User: The target is the pyrroloquinoline quinone biosynthesis peptide chaperone PqqD, from Actinomycetes.

Target sequence: MDITDPTARPRLAPHVRMVFNAARGEHALLSPETVWVINATGAAIVELCDSQRTIAEIGAELRGRYDQVADGDVQRFVADLVTKHGMEVDHG

Starting nanobody, numbered sequentially: QVQLQESGGGLVQAGGSLRLSCAASGIILSEDWTAWYRQTPGKQRERIAIILDDGSTNYVDSVKGRFTISRDDAKNTMYLQMNSLIPEDTAVYYCNLLILERGRLDEFWGRGTQVTVSS

Modelled complex:
């Protein structure tokens, strides 16, 4: 299982969407069964998960915009959500 | 102290309708997210509908088009309108309040109300 493969192309799982609570200033991923609170970095990653960008490309794009995105942060975020059924990946 | 109280459950014939209510005290519902869950014996509690702070809603497929979640901000009360009921809708229905705060999800629950759909 290569869910940490940097060439994989992630997307939110079906029926999962990102939402923002303006009163609380918090992002979350919402599914019929669960809610996952995510921080600003996670929200930025999700915005780039379009099933066309690879994990490596997402990481490179975020490091170009935000200095505090470490190598492997995108891989770990995606792997965690795949395990929780919040994301899916396409393999080439 | 946050309290949620469900009402409106009962016995109804298949094809019928019920409206569940969830009255809240100790908190203003419109600032956070509220949801309806249901649970049948031996199964995990499942969320079937949610209404967000901006009024947007989400439903599981099994209830789409038949159930409508809504909120009356003046009464600080959430509702679930259930139409075209089928025996598979028989369950205990729970009101749930979800507060996203400082990277955490805090949840509050009502006691539940029984809905029984007979054929």
């Amino acid at each position: 299982m290569d869910i940490t493969d940097p060439t994989a192309r992630p997307r939110l799982a079906p029926h999962v969407r990102m939402v923002f609570n303006a009163a609380r200033g918090e992002h979350a991923l919402l599914s019929p069964e669960t809610v996952w609170v995510i921080n600003a970095t996670g929200a930025a990653i999700v915005e780039l998960c379009d099933s066309q960008r690879t994990i490596a490309e997402i990481g490179a794009e975020l490091r170009g915009r935000y200095d505090q995105v470490a190598d492997g942060d995108v891989q770990r975020f995606v792997a965690d959500l795949v395990t929780k059924h919040g994301m899916e990946v396409d393999h080439g | 102290q946050v309290q949620l109280q469900e009402s409106g459950g009962g016995l109804v014939q298949a094809g019928g309708s019920l409206r569940l209510s969830c009255a809240a005290s100790g908190i203003i519902l419109s600032e956070d997210w509220t949801a309806w869950y249901r649970q049948t014996p031996g199964k995990q509690r499942e969320r079937i509908a949610i209404i967000l702070d901006d009024g947007s809603t989400n439903y599981v497929d099994s209830v789409k088009g038949r159930f409508t979640i809504s909120r009356d901000d003046a009464k600080n009360t959430m509702y679930l309108q259930m139409n075209s009921l089928i025996p598979e809708d028989t369950a205990v229905y729970y009101c749930n309040l979800l507060i996203l705060e400082r990277g955490r999800l805090d949840e509050f629950w009502g006691r539940g109300t029984q809905v029984t759909v007979s054929s």

Model: All structures and binding changes here come from computer prediction, not measurement.

User: What happens with W33F, D53N, N58Q and I99V together?

Model: Computed binding goes down. In the starting nanobody, W33 in CDR1 rests against the target's V19, N21 and A28, and D53 in CDR2 meets N21. N58 in CDR2 and I99 in CDR3 only graze the target. The variant cannot be placed reliably, so no single substitution can be blamed. The starting sequence remains the working design.

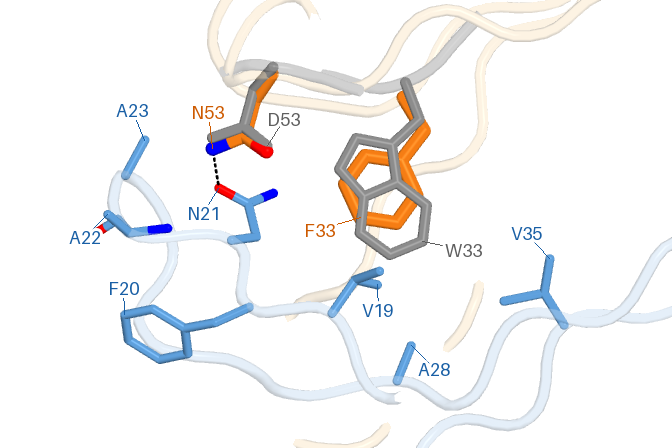
W33F and D53N near the target's V19, N21 and A28, with old side chains gray, new ones orange and target residues blue. Only one of the repeated predictions is pictured each time, with dashes for its possible hydrogen bonds; the text goes by what most predictions agree on, which may be fewer bonds.

User: What about D32E in CDR1?

Model: Predicted affinity is higher. Both aspartate and glutamate form a salt bridge with the target's R24, but glutamate is one carbon longer, which may let the loop settle more comfortably. The binder's neighboring E31 gains contact with the target's A23, while its G103 loses a backbone hydrogen bond to the target's E26. D32E enters the working design.

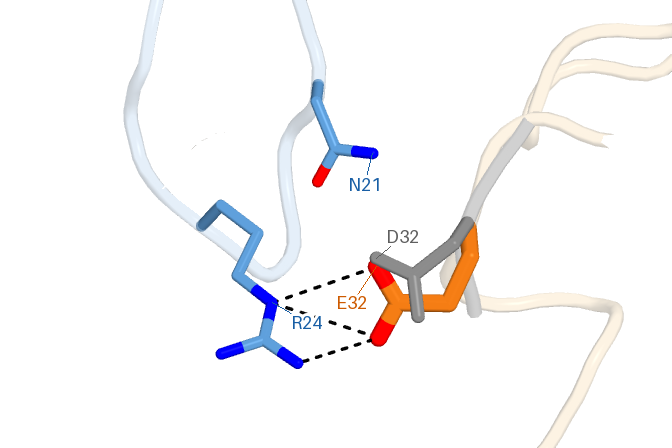
D32E with the target's N21 and R24.

User: How do W33F, S56E, E101R and R102K fare as a set?

Model: The modelled interaction gets stronger, and all four are carried forward. In CDR2, S56 only brushes the target's R17, whereas E56 forms a salt bridge with it. The smaller F33 ring keeps the target's V19 and N21 but gives up A28.

The CDR3 changes look less favorable. E101R replaces a salt bridge to the target's R24 with a nearby like charge, and R102K loses a backbone hydrogen bond to the target's E26. However, the binder's I99, L100 and L105 gain packing against R24, A28 and V37, respectively. The new salt bridge and packing may outweigh the losses, though no substitution is isolated.

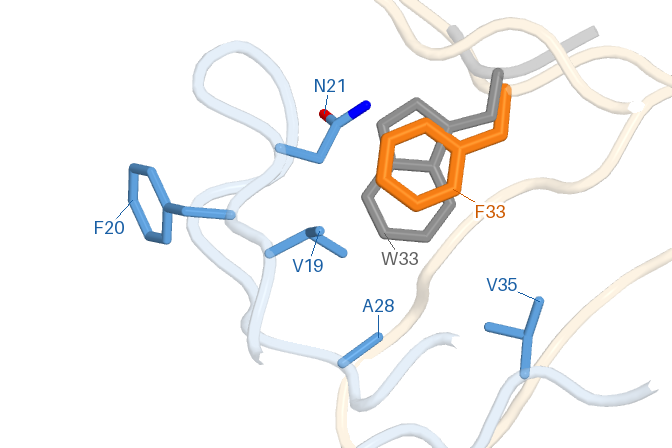
W33F among the target's V19, F20, N21, A28 and V35.

User: What does R104W do in CDR3?

Model: Computed binding drops sharply, so R104 stays. The arginine makes only glancing contact with the target's V37, and the variant has no dependable placement. So faint a contact does not explain the loss, although a bulky aromatic ring might disturb the loop's shape.

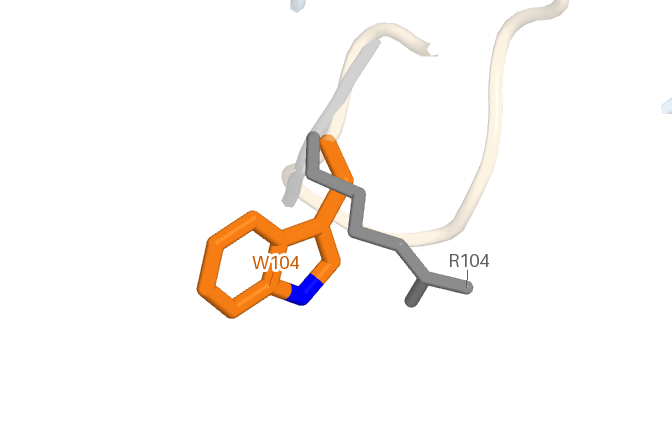
R104W, with no target residue close enough to be drawn.

User: And E32Y?

Model: Predicted affinity is much lower. The binder's E32 pairs with the target's R24, and the tyrosine variant yields no trustworthy complex. Tyrosine is bulkier and uncharged, so losing the salt bridge is a plausible cause. The working design keeps E32.

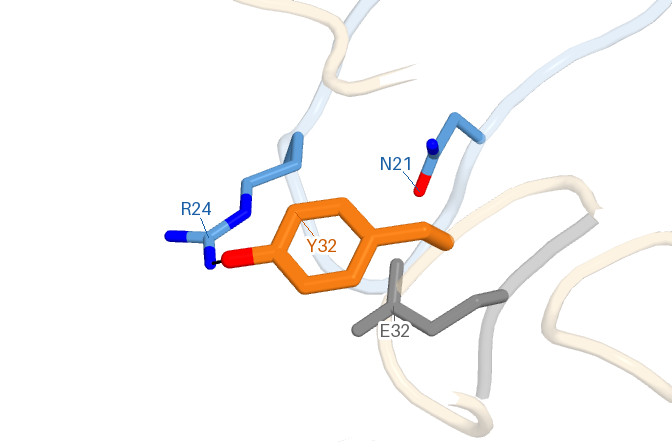
E32Y beside the target's N21 and R24.

User: What is the effect of I50S in CDR2?

Model: The modelled interaction becomes far weaker, and I50 is retained. Isoleucine lies against the target's L30, a pairing of two hydrocarbon side chains. With serine, the binding arrangement is uncertain. A small polar residue probably leaves that hydrophobic surface poorly covered.

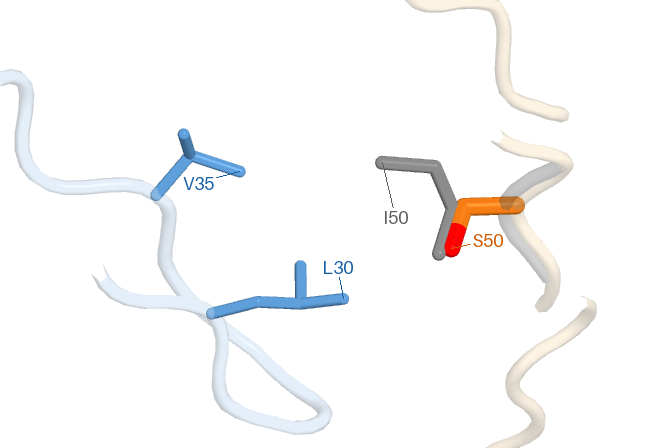
I50S near the target's L30 and V35, with the variant laid onto the earlier design's pose.

User: How does I99V do alone?

Model: Computed binding is essentially unchanged. The binder's I99 leans against the target's R24, while valine, one carbon smaller, only skims it. That suggests the close contact contributes little. The working design keeps isoleucine.

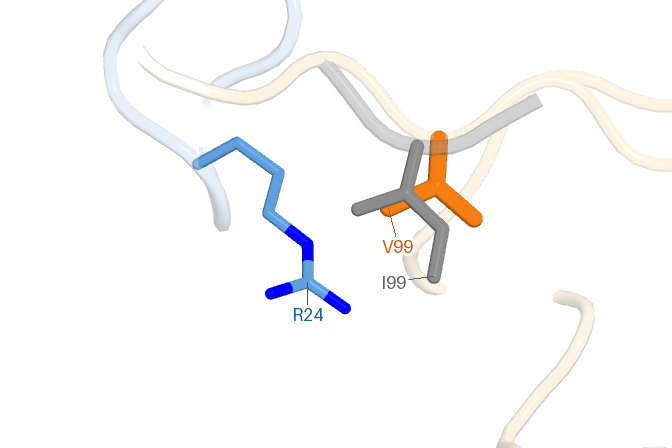
I99V next to the target's R24.

User: What comes of combining E31A, F33L, D53M and L105N?

Model: Predicted affinity falls a long way, and none is kept. In the working design, E31 makes a backbone hydrogen bond to the target's N21 and contacts A23, and F33 covers V19 and N21. D53 meets N21 and hydrogen-bonds to the backbone of A22, while L105 sits against the target's V35 and V37.

The variant has no credible placement. Methionine cannot reproduce aspartate's hydrogen bonding, and asparagine is a poor match for two valines, but the loss cannot be divided among the four substitutions.

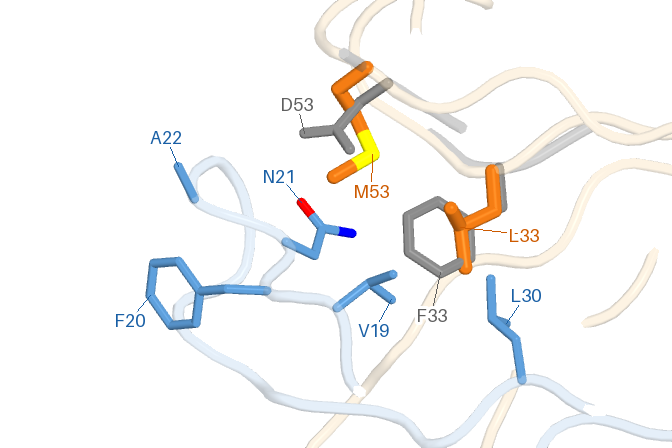
D53M and F33L with the target's V19, F20, N21, A22 and L30.

User: What about L52R in CDR2?

Model: Computed binding goes down steeply. The binder's L52 makes hydrophobic contact with the target's V19, and the arginine variant cannot be positioned with confidence. Arginine would bring a long, charged side chain to a nonpolar surface near the target's positive R17, which probably makes it a poor fit. L52 stays.

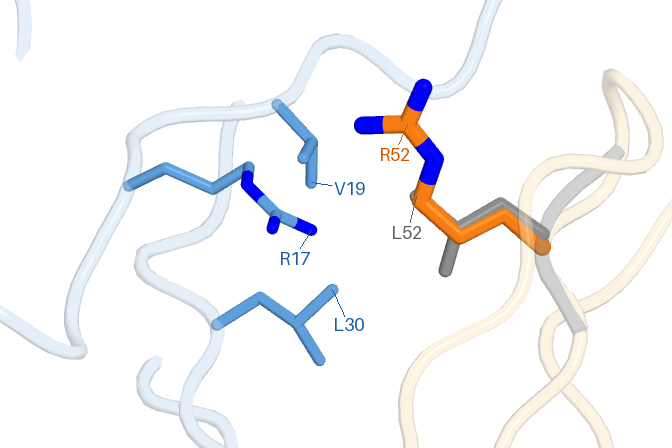
L52R near the target's R17, V19 and L30.

User: How does I99N turn out?

Model: The modelled interaction is much weaker, so it is not adopted. The binder's I99 contacts the target's R24, and no reliable complex emerges with asparagine. Since valine loosens that contact at little cost, the trouble is more likely asparagine's polarity or its effect on the shape of CDR3.

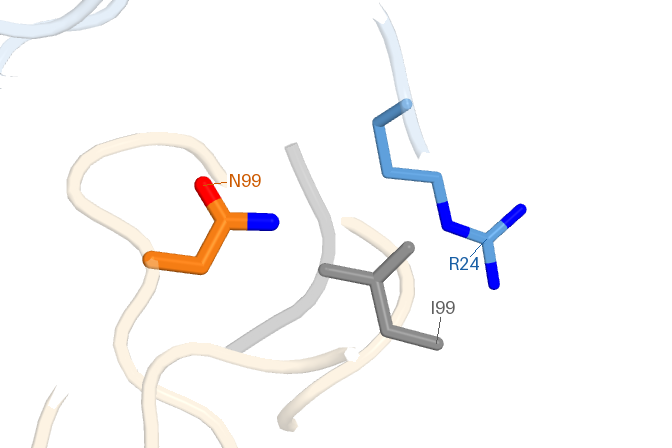
I99N by the target's R24, with the variant laid onto the earlier design's pose.

User: And I99P?

Model: Predicted affinity is far lower, and I99 remains. How this variant would sit against the target, including R24, is unresolved. Proline restricts the backbone and removes its amide hydrogen. Taken with valine and asparagine, this suggests the position needs a branched hydrophobic residue to support the loop.

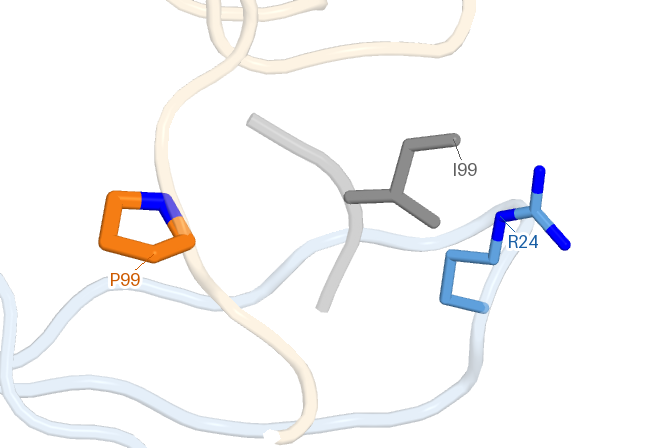
I99P and the target's R24, with the variant laid onto the earlier design's pose.

User: What does N58E do in CDR2?

Model: Computed binding goes up. Asparagine hardly reaches the target's R17, whereas glutamate lies against it and forms a salt bridge. The added length and negative charge probably account for the gain, giving that arginine a second acidic partner alongside the binder's E56. N58E joins the working design.

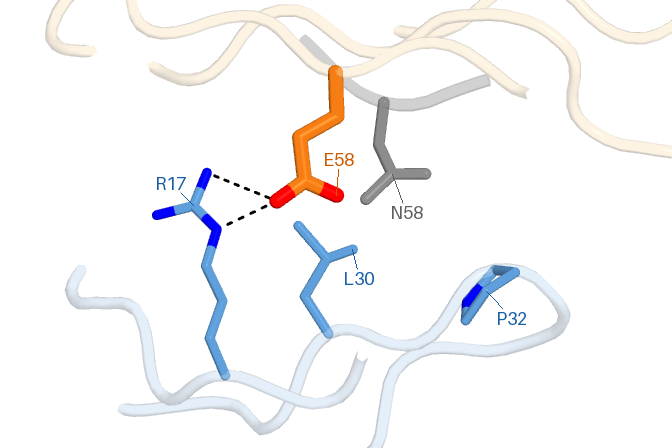
N58E with the target's R17, L30 and P32.

User: With E58 in place, what does I99V do?

Model: Predicted affinity stays about level. This time valine keeps the contact that isoleucine makes with the target's R24. The outcome is similar whether that contact holds or loosens, which fits a mainly structural role for this binder position. I99 is retained.

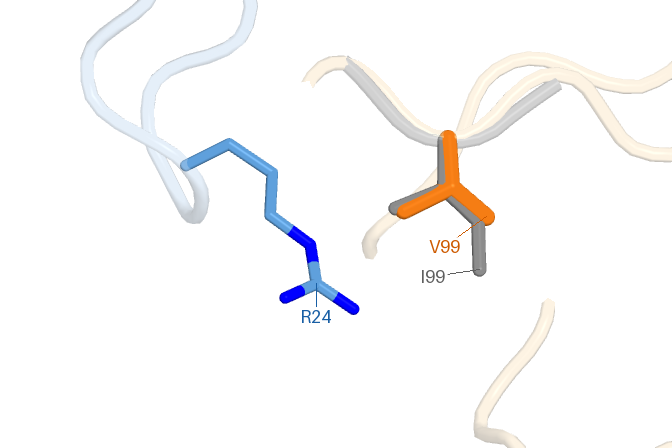
I99V alongside the target's R24.

User: What happens with L105V in CDR3?

Model: The modelled interaction is about as strong as before. Leucine spans the target's V35 and V37, while the shorter valine reaches only V35. The binder's L100 also picks up contact with the target's N21, which may compensate. A smaller hydrophobic residue appears tolerable, but the working design keeps L105.

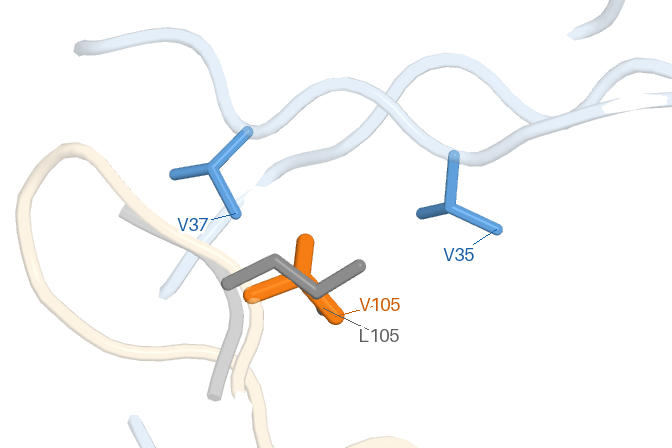
L105V facing the target's V35 and V37.

User: And L100I, in the same loop?

Model: Computed binding goes down. Leucine contacts the target's E26, A28 and V37, and isoleucine keeps E26 and V37 but loses A28. The two are the same size, but isoleucine branches closer to the backbone, so shape probably matters here as well as hydrophobicity. L100 stays.

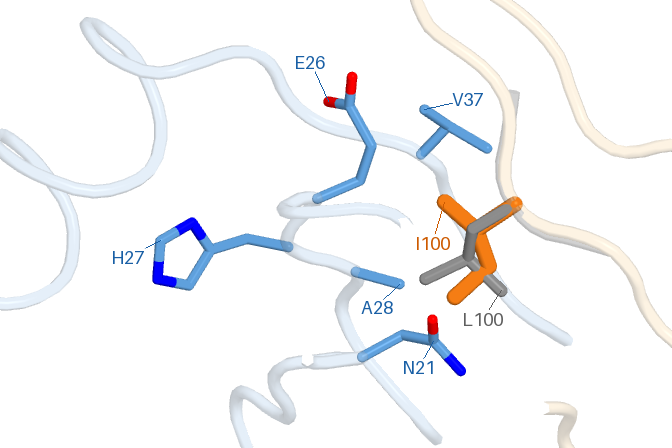
L100I among the target's N21, E26, H27, A28 and V37.

User: What is the result of L105P?

Model: The modelled interaction weakens greatly, and the substitution is dropped. Proline makes no lasting contact with the target, whereas leucine covers V35 and V37. Elsewhere, the binder's I50 loses its packing against the target's L30, as do E58 against R17 and I99 against R24. The binder's framework residue R47 gains a hydrogen bond to the backbone of the target's P32. Such scattered changes suggest that proline distorts CDR3 and shifts the whole interface.

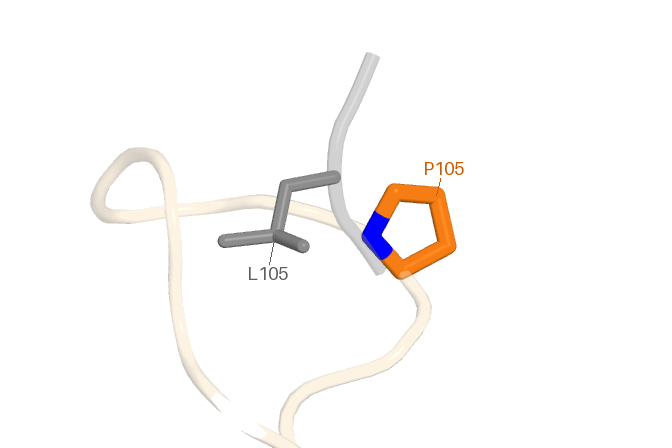
L105P, with the old binder laid onto the new pose and no target residue close enough to be drawn.

User: How about I28T, E32Y, R101E and R104K together?

Model: Predicted affinity is much lower, so none is carried forward. Y32 still touches the target's R24 but forms no salt bridge, while R101E replaces a like charge near R24 with a salt bridge. Binder position 28 has no consistent target contact either way, and K104, like arginine, only grazes the target's V37.

The binder's K102 gains a backbone hydrogen bond to the target's E26, but packing is lost between E58 and R17, I99 and R24, and L100 and A28. E32Y is a likely contributor, given its result alone, and restoring an acid at 101 does not rescue this combination.

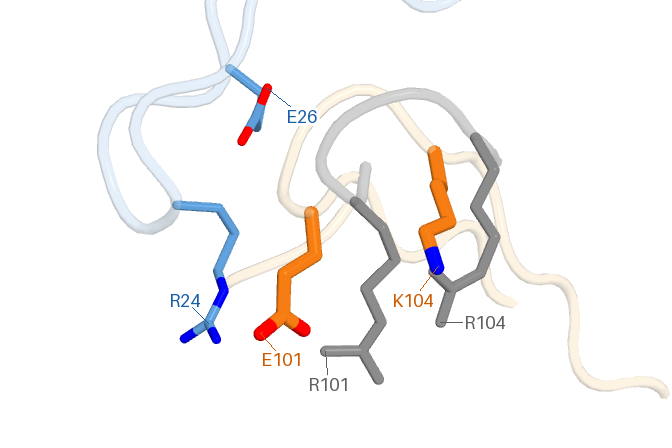
R101E and R104K with the target's R24 and E26.

User: What does T34A do in CDR1?

Model: Computed binding shows little change. Neither threonine nor alanine at this binder position stays in contact with the target, so trimming the side chain probably leaves the interface undisturbed. T34 is kept.

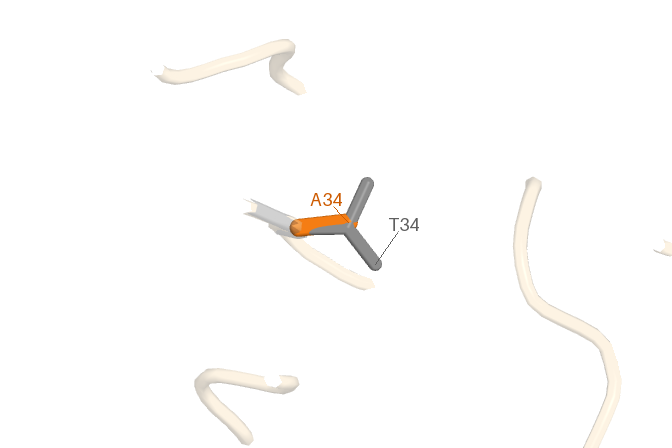
T34A, with no target residue near enough to be drawn.

User: Which design comes out best overall?

Model: It is the working design carrying D32E, W33F, S56E, N58E, E101R and R102K. Its predicted affinity is much higher than that of the starting nanobody, although confidence in its modelled interface is only moderate.

Final sequence: QVQLQESGGGLVQAGGSLRLSCAASGIILSEEFTAWYRQTPGKQRERIAIILDDGETEYVDSVKGRFTISRDDAKNTMYLQMNSLIPEDTAVYYCNLLILRKGRLDEFWGRGTQVTVSS

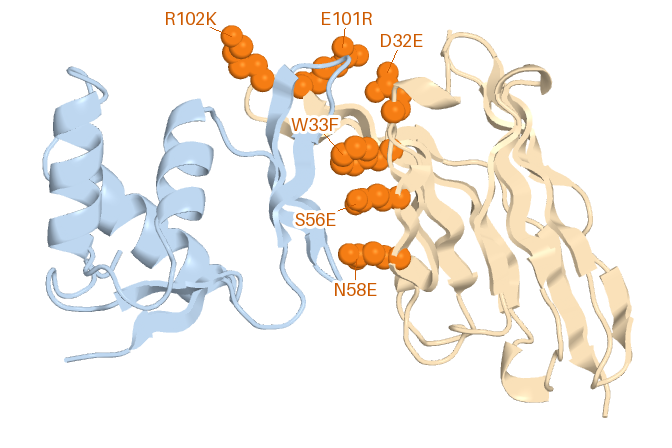
The final complex, with the target pale blue, the binder pale orange and side chains that differ from the start as orange spheres.

User: What does this target want from a binder?

Model: The predictions favor acidic side chains facing two target arginines: E32 for R24, and E56 and E58 for R17. Substitutions made alone support glutamate at 32 and 58, while E56 arrives only in a group. The same goes for R101, so its positive charge near R24 is not a feature to copy on this evidence.

They also favor hydrophobic cover for the target's strands: I50 against L30, F33 and L52 against V19, L100 against A28 and V37, and L105 against V35 and V37. Leucine does better than isoleucine at 100, while valine is tolerated at 99 and 105. The binder's E31, D53 and R47 add hydrogen bonds with the target's N21, A22 and S31, respectively, though none is tested alone.

The predictions argue against tyrosine at binder position 32, serine at 50, arginine at 52, asparagine at 99, tryptophan at 104, and proline at 99 or 105. Overall, they favor acids for the target's arginines, well-fitted nonpolar side chains for its strands, and a CDR3 that keeps its shape.